User: The target is the molybdopterin synthase catalytic subunit from leotiomyceta.

Target sequence: MSSTTPTTEPDQLPPHLDPQTYPRTTTNPTLNTHITLTYHPLDPTSALSKISSPNAGANVLFLGTTRNSFEDRPVAQLSYTAYPPLALKTLSKIAEDAVAKHELLGVVIGHRLGDVPIGESSIVIAVSAGHRGAAWRAGEEVLELCKEKAEIWKKEVFVDGQGEWRANRDRDAEGKLVQG

Starting minibinder: NDLPFIADNGDVRVIFDELDDGSYVLLVALRRGGRVVSLYIFEFDASDETVSEIIDYLRSLDLDNFDIDDLMRNFLAITPGISIRLWILDMNRQ

Co-folded model of the target and the binder:
Amino acid sequence: MSSTTPTTEPDQLPPHLDPQTYPRTTTNPTLNTHITLTYHPLDPTSALSKISSPNAGANVLFLGTTRNSFEDRPVAQLSYTAYPPLALKTLSKIAEDAVAKHELLGVVIGHRLGDVPIGESSIVIAVSAGHRGAAWRAGEEVLELCKEKAEIWKKEVFVDGQGEWRANRDRDAEGKLVQG
Amino acid sequence: NDLPFIADNGDVRVIFDELDDGSYVLLVALRRGGRVVSLYIFEFDASDETVSEIIDYLRSLDLDNFDIDDLMRNFLAITPGISIRLWILDMNRQ
């Protein structure tokens, strides 16, 4: 069972699928990294404030937002699930490695779980650095690594009511359908 | 020890790792074109000897000829008497 409606009956859900056990947050105050998994809307202004620094000449923000169509079919929403004990470790490592590699001043990664309506964001990445070049390179790298490695999964839900991914169709890195 | 164990051929990703509370997780993600279609999660406690046996088994996997039913059968065979929490998510169904 990959998609949930919010519920007050925790005995019917594994803990990792129970919205009442969220947000789940990990921080590294030495490296200034902040990871959050949440069923609530993301807050980009809060993300930027967590890594604000007088030494930062650049701050980069990325928001992954639900589009209203997929393969020319109208999309009603995206649905996300995670396995937090691994996802928090994986996202923390990505952020910490990015701080070391790019000499960043801070990194925020926030991911929304559950149903994410059209126009709302599923992921926020914020990066602060001394200069804009490092901030942009790190922001892009962190995003790509999160997509590749994080134990967070998604499903498109279409407006025709019964959307599901078909196992034999998927897209490659350039967005082309992969024959199955 | 040799954790985390991670193997990934694009269609199957296998992760075996120790969690912060000292328990273990075996996570298997079945993918099609980069998207996960099924997810299998085994949570359990195990001795160092059993952990080593699991790692040896996982190293023997041929991901190009992967069968989740074979993995489940073999994993349970090397974990007799261990309480395992298993949940299975089918990402293609509502």
């Amino acid at each position: 069972m990959s998609s949930t409606t919010p519920t007050t009956e925790p005995d019917q859900l594994p803990p990792h699928l129970d919205p009442q056990t969220y947000p789940r947050t990990t921080t590294n105050p030495t490296l200034n990294t902040h990871i959050t998994l949440t069923y609530h809307p993301l807050d980009p202004t809060s993300a930027l404030s967590k890594i604000s620094s007088p030494n930062a000449g650049a701050n980069v923000l990325f928001l992954g937002t639900t589009r209203n169509s997929f393969e020319d079919r109208p999309v009603a929403q995206l649905s996300y699930t995670a396995y937090p004990p691994l996802a928090l470790k994986t996202l923390s490592k990505i952020a910490e490695d990015a701080v070391a590699k790019h000499e960043l001043l801070g990194v925020v990664i926030g991911h929304r779980l559950g149903d994410v309506p059209i126009g709302e964001s599923s992921i926020v990445i914020a990066v602060s650095a001394g200069h804009r070049g490092a901030a942009w390179r790190a922001g892009e790298e962190v995003l790509e690594l999160c997509k590749e490695k994080a134990e967070i999964w998604k499903k498109e839900v279409f407006v025709d009511g019964q959307g599901e991914w078909r196992a034999n169709r998927d897209r490659d890195a350039e967005g082309k359908l992969v024959q199955g | 020890n040799d954790l985390p164990f991670i193997a990934d051929n694009g269609d199957v990703r296998v992760i075996f790792d120790e969690l912060d509370d000292g328990s273990y997780v075996l996570l298997v993600a079945l993918r099609r074109g980069g998207r996960v279609v099924s997810l299998y999660i085994f949570e359990f406690d195990a001795s160092d000897e059993t952990v080593s046996e699991i790692i040896d088994y996982l190293r023997s996997l041929d991901l190009d000829n992967f069968d989740i039913d074979d993995l489940m059968r073999n994993f349970l065979a090397i974990t007799p008497g261990i309480s395992i929490r298993l949940w299975i998510l089918d990402m293609n169904r509502q």

Advisor: All structures and binding effects here are predictions, not measurements, and may be mistaken.

User: Is binding impaired by p.Trp87Gln in the binder?

Advisor: Yes, it's predicted to be impaired. Trp87, in the binder's fifth strand, rests against target His16, whereas the glutamine variant has no reliable placement. The broad aromatic surface probably matters. The starting design remains the current lead.

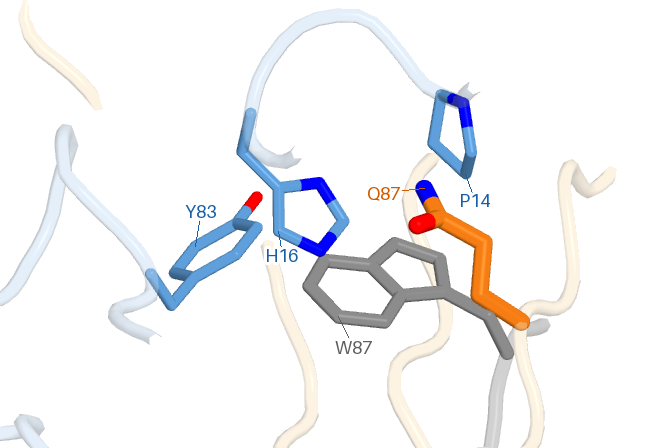
The p.Trp87Gln site, with the old side chain gray, the new one orange, and target Pro14, His16 and Tyr83 blue. The close-ups each come from a single predicted structure, whose polar contacts are dashed; some don't hold up in repeat predictions, and the text doesn't count them.

User: Would the binder bind better or worse after p.Glu43Leu?

Advisor: Far worse, by prediction. Glu43, in the binder's fourth strand, packs against target Tyr83 and hydrogen-bonds to it. Leucine cannot make that bond, which may explain why the docking becomes uncertain. The substitution is dropped.

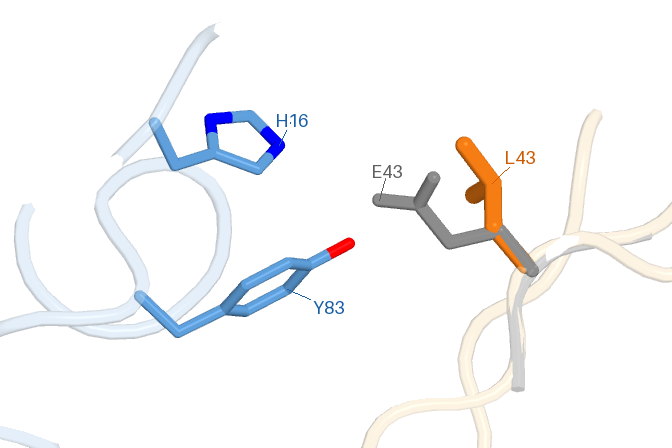
The p.Glu43Leu variant laid onto the earlier pose, with target His16 and Tyr83.

User: Is the variant combining p.Arg31Lys and p.Ser83Arg a stronger binder?

Advisor: Yes, it's predicted to be stronger, and becomes the current lead. The binder shifts, but neither its strand position 31 nor its loop position 83 holds a steady target contact before or after. The contacts don't explain the gain, and neither substitution can be credited alone.

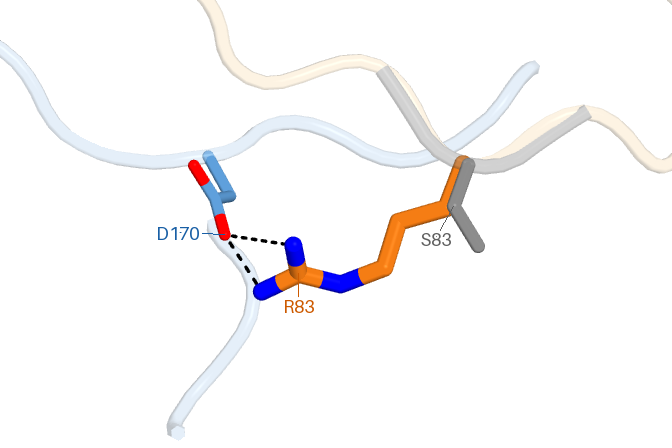
The p.Ser83Arg site with target Asp170, the old binder laid onto the new pose.

User: Is binding impaired by p.Arg85Tyr?

Advisor: No, it's expected to be preserved. Neither side chain at this fifth-strand position consistently reaches the target, so the lost charge seems to matter little. The current lead keeps Arg85.

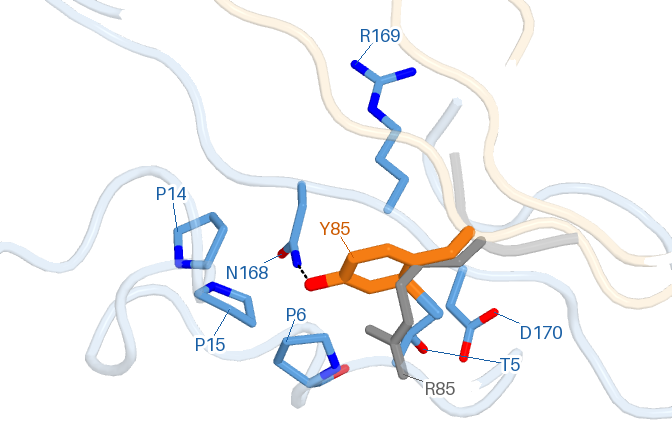
The p.Arg85Tyr site, with target residues including Pro14, Pro15 and Asn168.

User: Would binding be better or worse after p.Glu43Asn?

Advisor: Worse, according to the prediction. The binder moves, and position 43 loses its hydrogen bond and packing with target Tyr83. Asparagine is polar but probably too short to reach. Binder Glu43 stays.

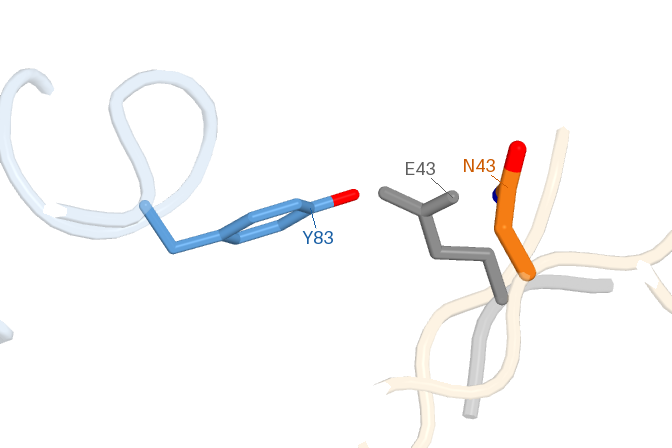
The p.Glu43Asn site with target Tyr83.

User: Do p.Glu18Ile and p.Arg35Lys together make a stronger binder?

Advisor: No, it's predicted to bind about as well. Binder position 18 keeps its hydrogen bond to target Lys89, presumably because that uses the backbone. Binder Arg35 only grazes target Glu156, while lysine forms a salt bridge with it. The pose also shifts, bringing binder Met91 against target Lys155. Despite the added contacts, neither substitution is kept.

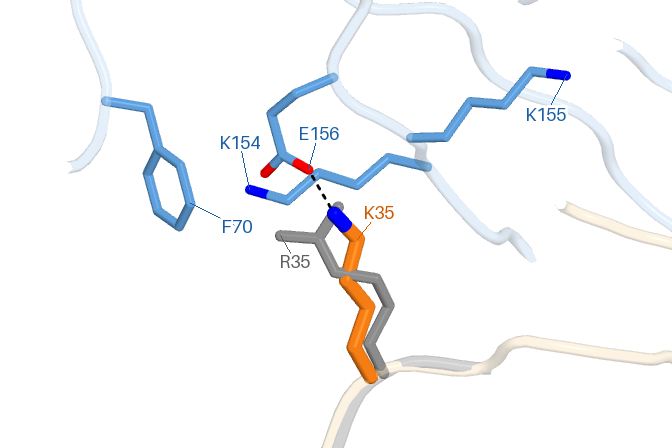
The p.Arg35Lys site with target Phe70, Lys154, Lys155 and Glu156.

User: Does p.Asp90Phe impair binding?

Advisor: No, predicted binding is preserved. Binder Asp90, in the fifth strand, only brushes target Glu164, Trp165 and Arg166, and phenylalanine finds no steady partner as the binder resettles. Little appears lost or gained, and the current lead stands.

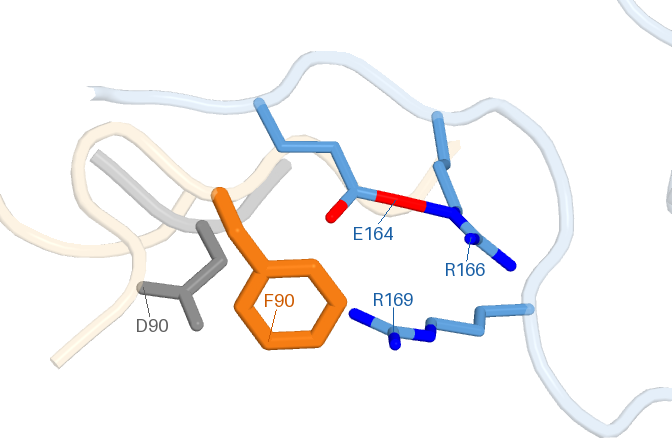
The p.Asp90Phe site with target Glu164, Arg166 and Arg169.

User: Would it bind better or worse after p.Arg13Asp?

Advisor: Neither, it's expected to be similar. Arg13, in the binder's second strand, scarcely reaches target Lys149, and aspartate forms no lasting contact despite its complementary charge. Binder Leu19 gains packing against target Leu86, but the current lead is unchanged.

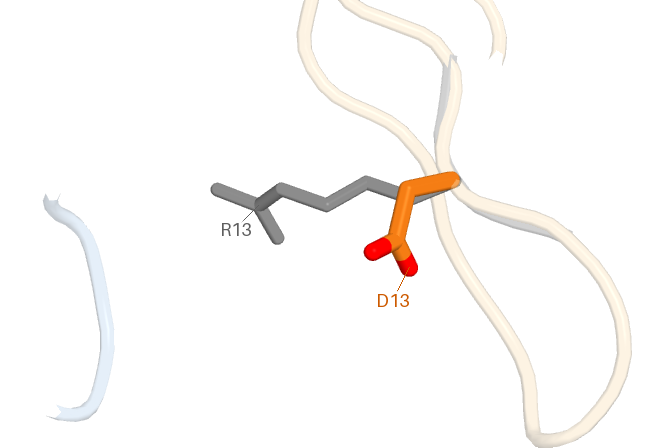
The p.Arg13Asp site, with the old binder laid onto the new pose.

User: Is the p.Arg83Tyr variant a stronger binder?

Advisor: No, it's modelled to bind about as well. Arginine in this binder loop has no steady partner, and tyrosine only skims target Arg171. The pose shifts and binder Met91 leaves target Trp165, apparently at little net cost. The current lead keeps Arg83.

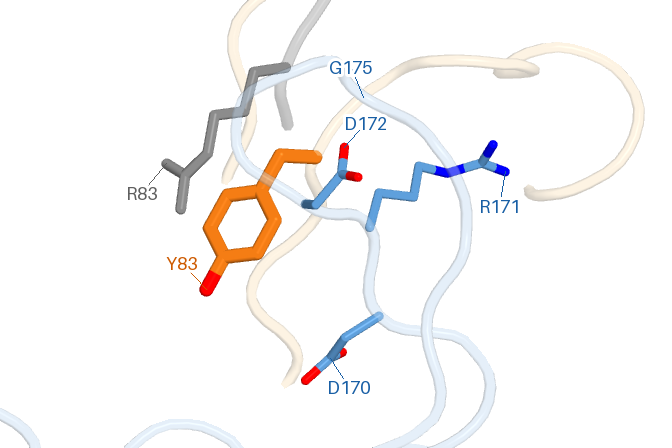
The p.Arg83Tyr site with target Asp170, Arg171, Asp172 and Gly175.

User: Is binding impaired by p.Leu39Gly?

Advisor: Yes, severely, in the prediction. Binder Leu39, in the fourth strand, lies against target Trp153, and with glycine no convincing complex emerges. Removing the side chain likely forfeits that hydrophobic contact and may loosen the strand. Leucine stays.

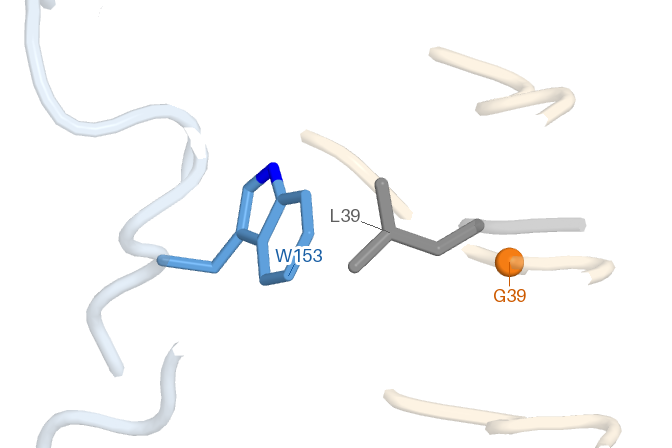
The p.Leu39Gly site with target Trp153.

User: Would binding be better or worse after p.Leu19Asp plus p.Trp87Ile?

Advisor: Much worse, as computed. In the current lead, Leu19 packs against target Pro85 and Trp87 against target Pro14, but the variant cannot be placed reliably. Adding charge at one nonpolar contact and removing the rings from another could both hurt, though their effects can't be separated. Both are dropped.

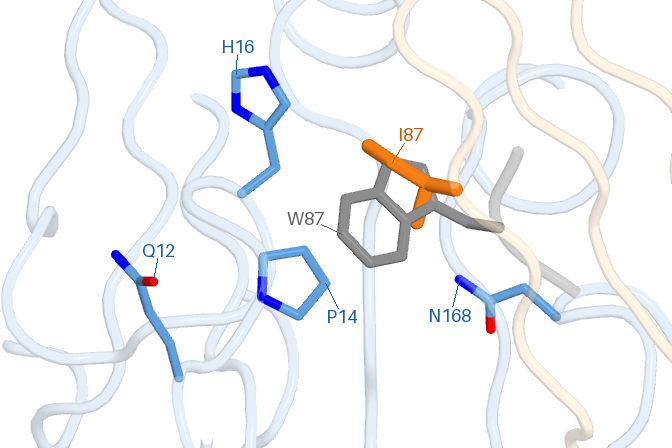
The p.Trp87Ile site with target Gln12, Pro14, His16 and Asn168.

User: Is p.Glu43Leu a stronger binder when made on the current lead?

Advisor: No, it's predicted to be far weaker, and is dropped. Binder Glu43 still hydrogen-bonds to and packs against target Tyr83, and leucine again leaves the docking unresolved. A purely hydrophobic side chain seems inadequate in either background.

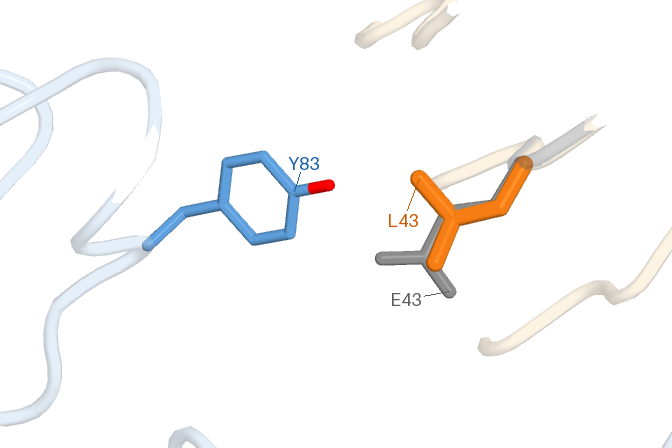
The p.Glu43Leu variant laid onto the earlier pose, with target Tyr83.

User: Does p.Leu39Asp impair binding?

Advisor: Yes, predicted binding falls sharply, so the current lead stands. Leucine's contact with target Trp153 gives way to an uncertain arrangement. Like glycine, aspartate offers those rings little nonpolar surface, and burying its charge is probably costly.

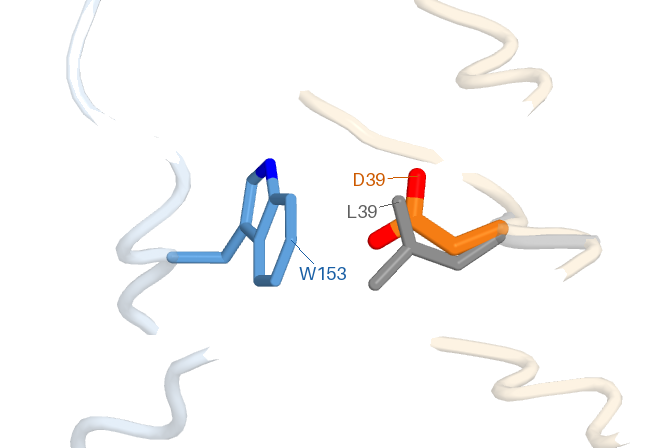
The p.Leu39Asp variant laid onto the earlier pose, with target Trp153.

User: Would the binder bind better or worse after p.Leu76Tyr?

Advisor: Better, by prediction, making this the current lead. Leu76, in the binder's second helix, has no steady target contact, whereas tyrosine packs against target Pro6. Aromatic rings suit proline, which may help, although the pose also shifts and binder Leu27 loses contact with target Leu86.

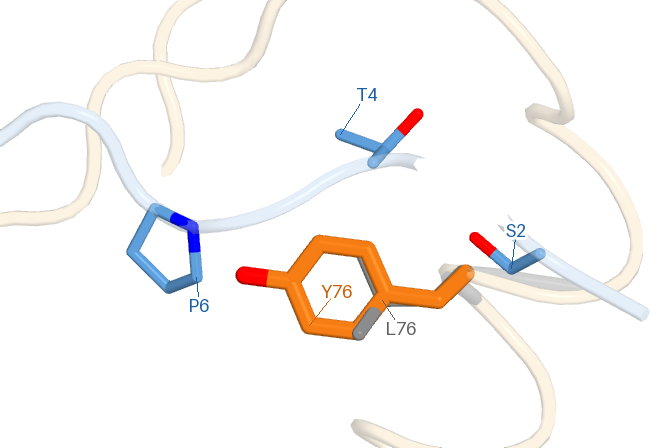
The p.Leu76Tyr site with target Ser2, Thr4 and Pro6, the old binder laid onto the new pose.

User: Is the p.Glu43Met variant a stronger binder?

Advisor: No, it's predicted to be much weaker, and isn't kept. Binder Glu43 now hydrogen-bonds to target His16 and Tyr83; methionine instead lies against target Pro14. In the shifted pose, binder Pro4 and Ile6 meet target Leu86, and binder Arg13 pairs with target Glu151. However, binder Asp17 and Glu18 lose their bonds to target Lys89, and binder Leu19 leaves target Pro85. Glutamate's hydrogen bonds may hold the wider interface in register.

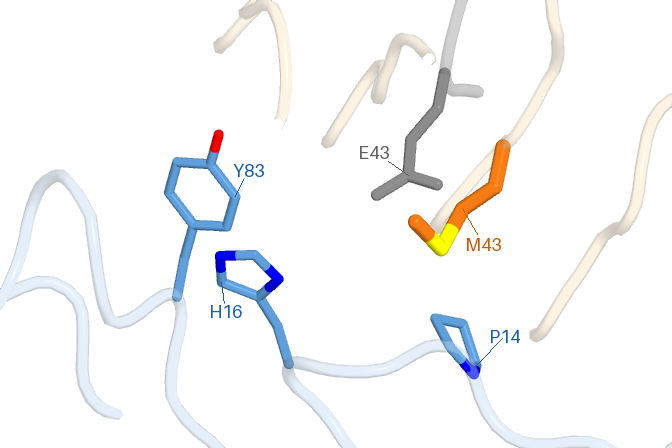
The p.Glu43Met site with target Pro14, His16 and Tyr83.

User: Is binding impaired by p.Leu39Val?

Advisor: Not at all; it's predicted to be enhanced, and this becomes the current lead. Valine preserves leucine's packing against target Trp153, while a shift returns binder Leu27 to target Leu86. Unlike glycine or aspartate, valine is hydrophobic and favors strands, and it may fit more snugly than leucine.

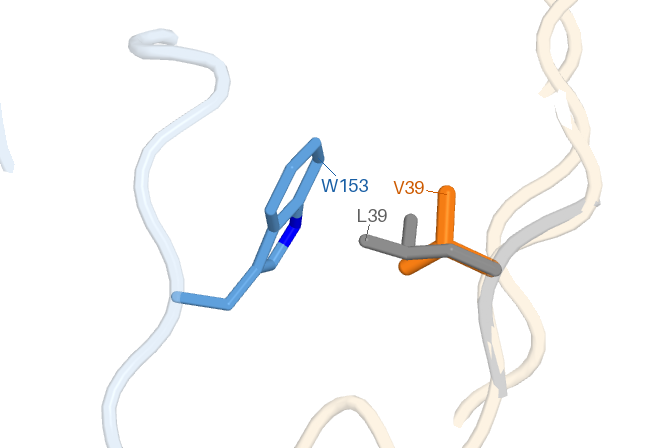
The p.Leu39Val site with target Trp153, the old binder laid onto the new pose.

User: Which design is best overall?

Advisor: The one carrying p.Arg31Lys, p.Leu39Val, p.Leu76Tyr and p.Ser83Arg. It has a confidently modelled interface and is predicted to bind far better than the start.

Its sequence: NDLPFIADNGDVRVIFDELDDGSYVLLVALKRGGRVVSVYIFEFDASDETVSEIIDYLRSLDLDNFDIDDLMRNFYAITPGIRIRLWILDMNRQ

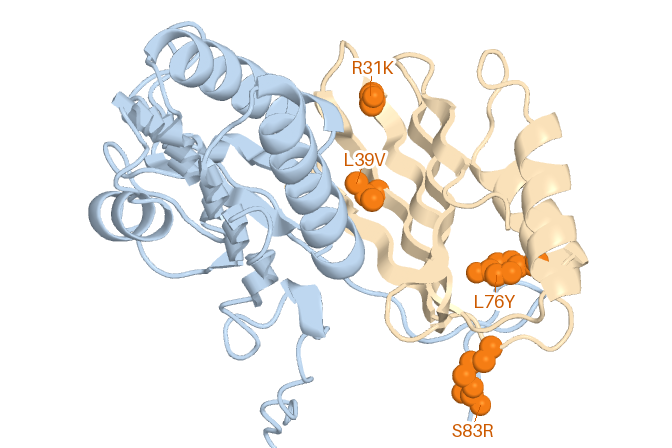
The whole final complex, with the target pale blue, the binder pale orange, and side chains differing from the start as orange spheres.

User: What does this target want from a binder?

Advisor: The predictions favor a hydrophobic sheet face, with binder Val25, Leu27, Val36, Val39 and Ile41 covering the patch formed by target Tyr83, Leu86 and Trp153. At binder position 39, valine beats leucine, while glycine and aspartate fare very badly.

They also favor glutamate at binder position 43, apparently for its reach and hydrogen bonds to target His16 and Tyr83, and tryptophan at 87, which ends up against target Pro14, Pro15 and Ala167. Binder Asp17 and the Glu18 backbone engage target Lys89, and binder Leu19 covers target Pro85, though none of these three is varied alone.

At the edges, binder Tyr76 is favored, although its target partner changes from Pro6 to Gly175. Binder Arg83 ends in a salt bridge with target Asp170, but tyrosine does about as well there in an earlier background.

On these predictions, avoid removing nonpolar cover from target Trp153, sacrificing binder Glu43's hydrogen bonds, or shrinking binder Trp87.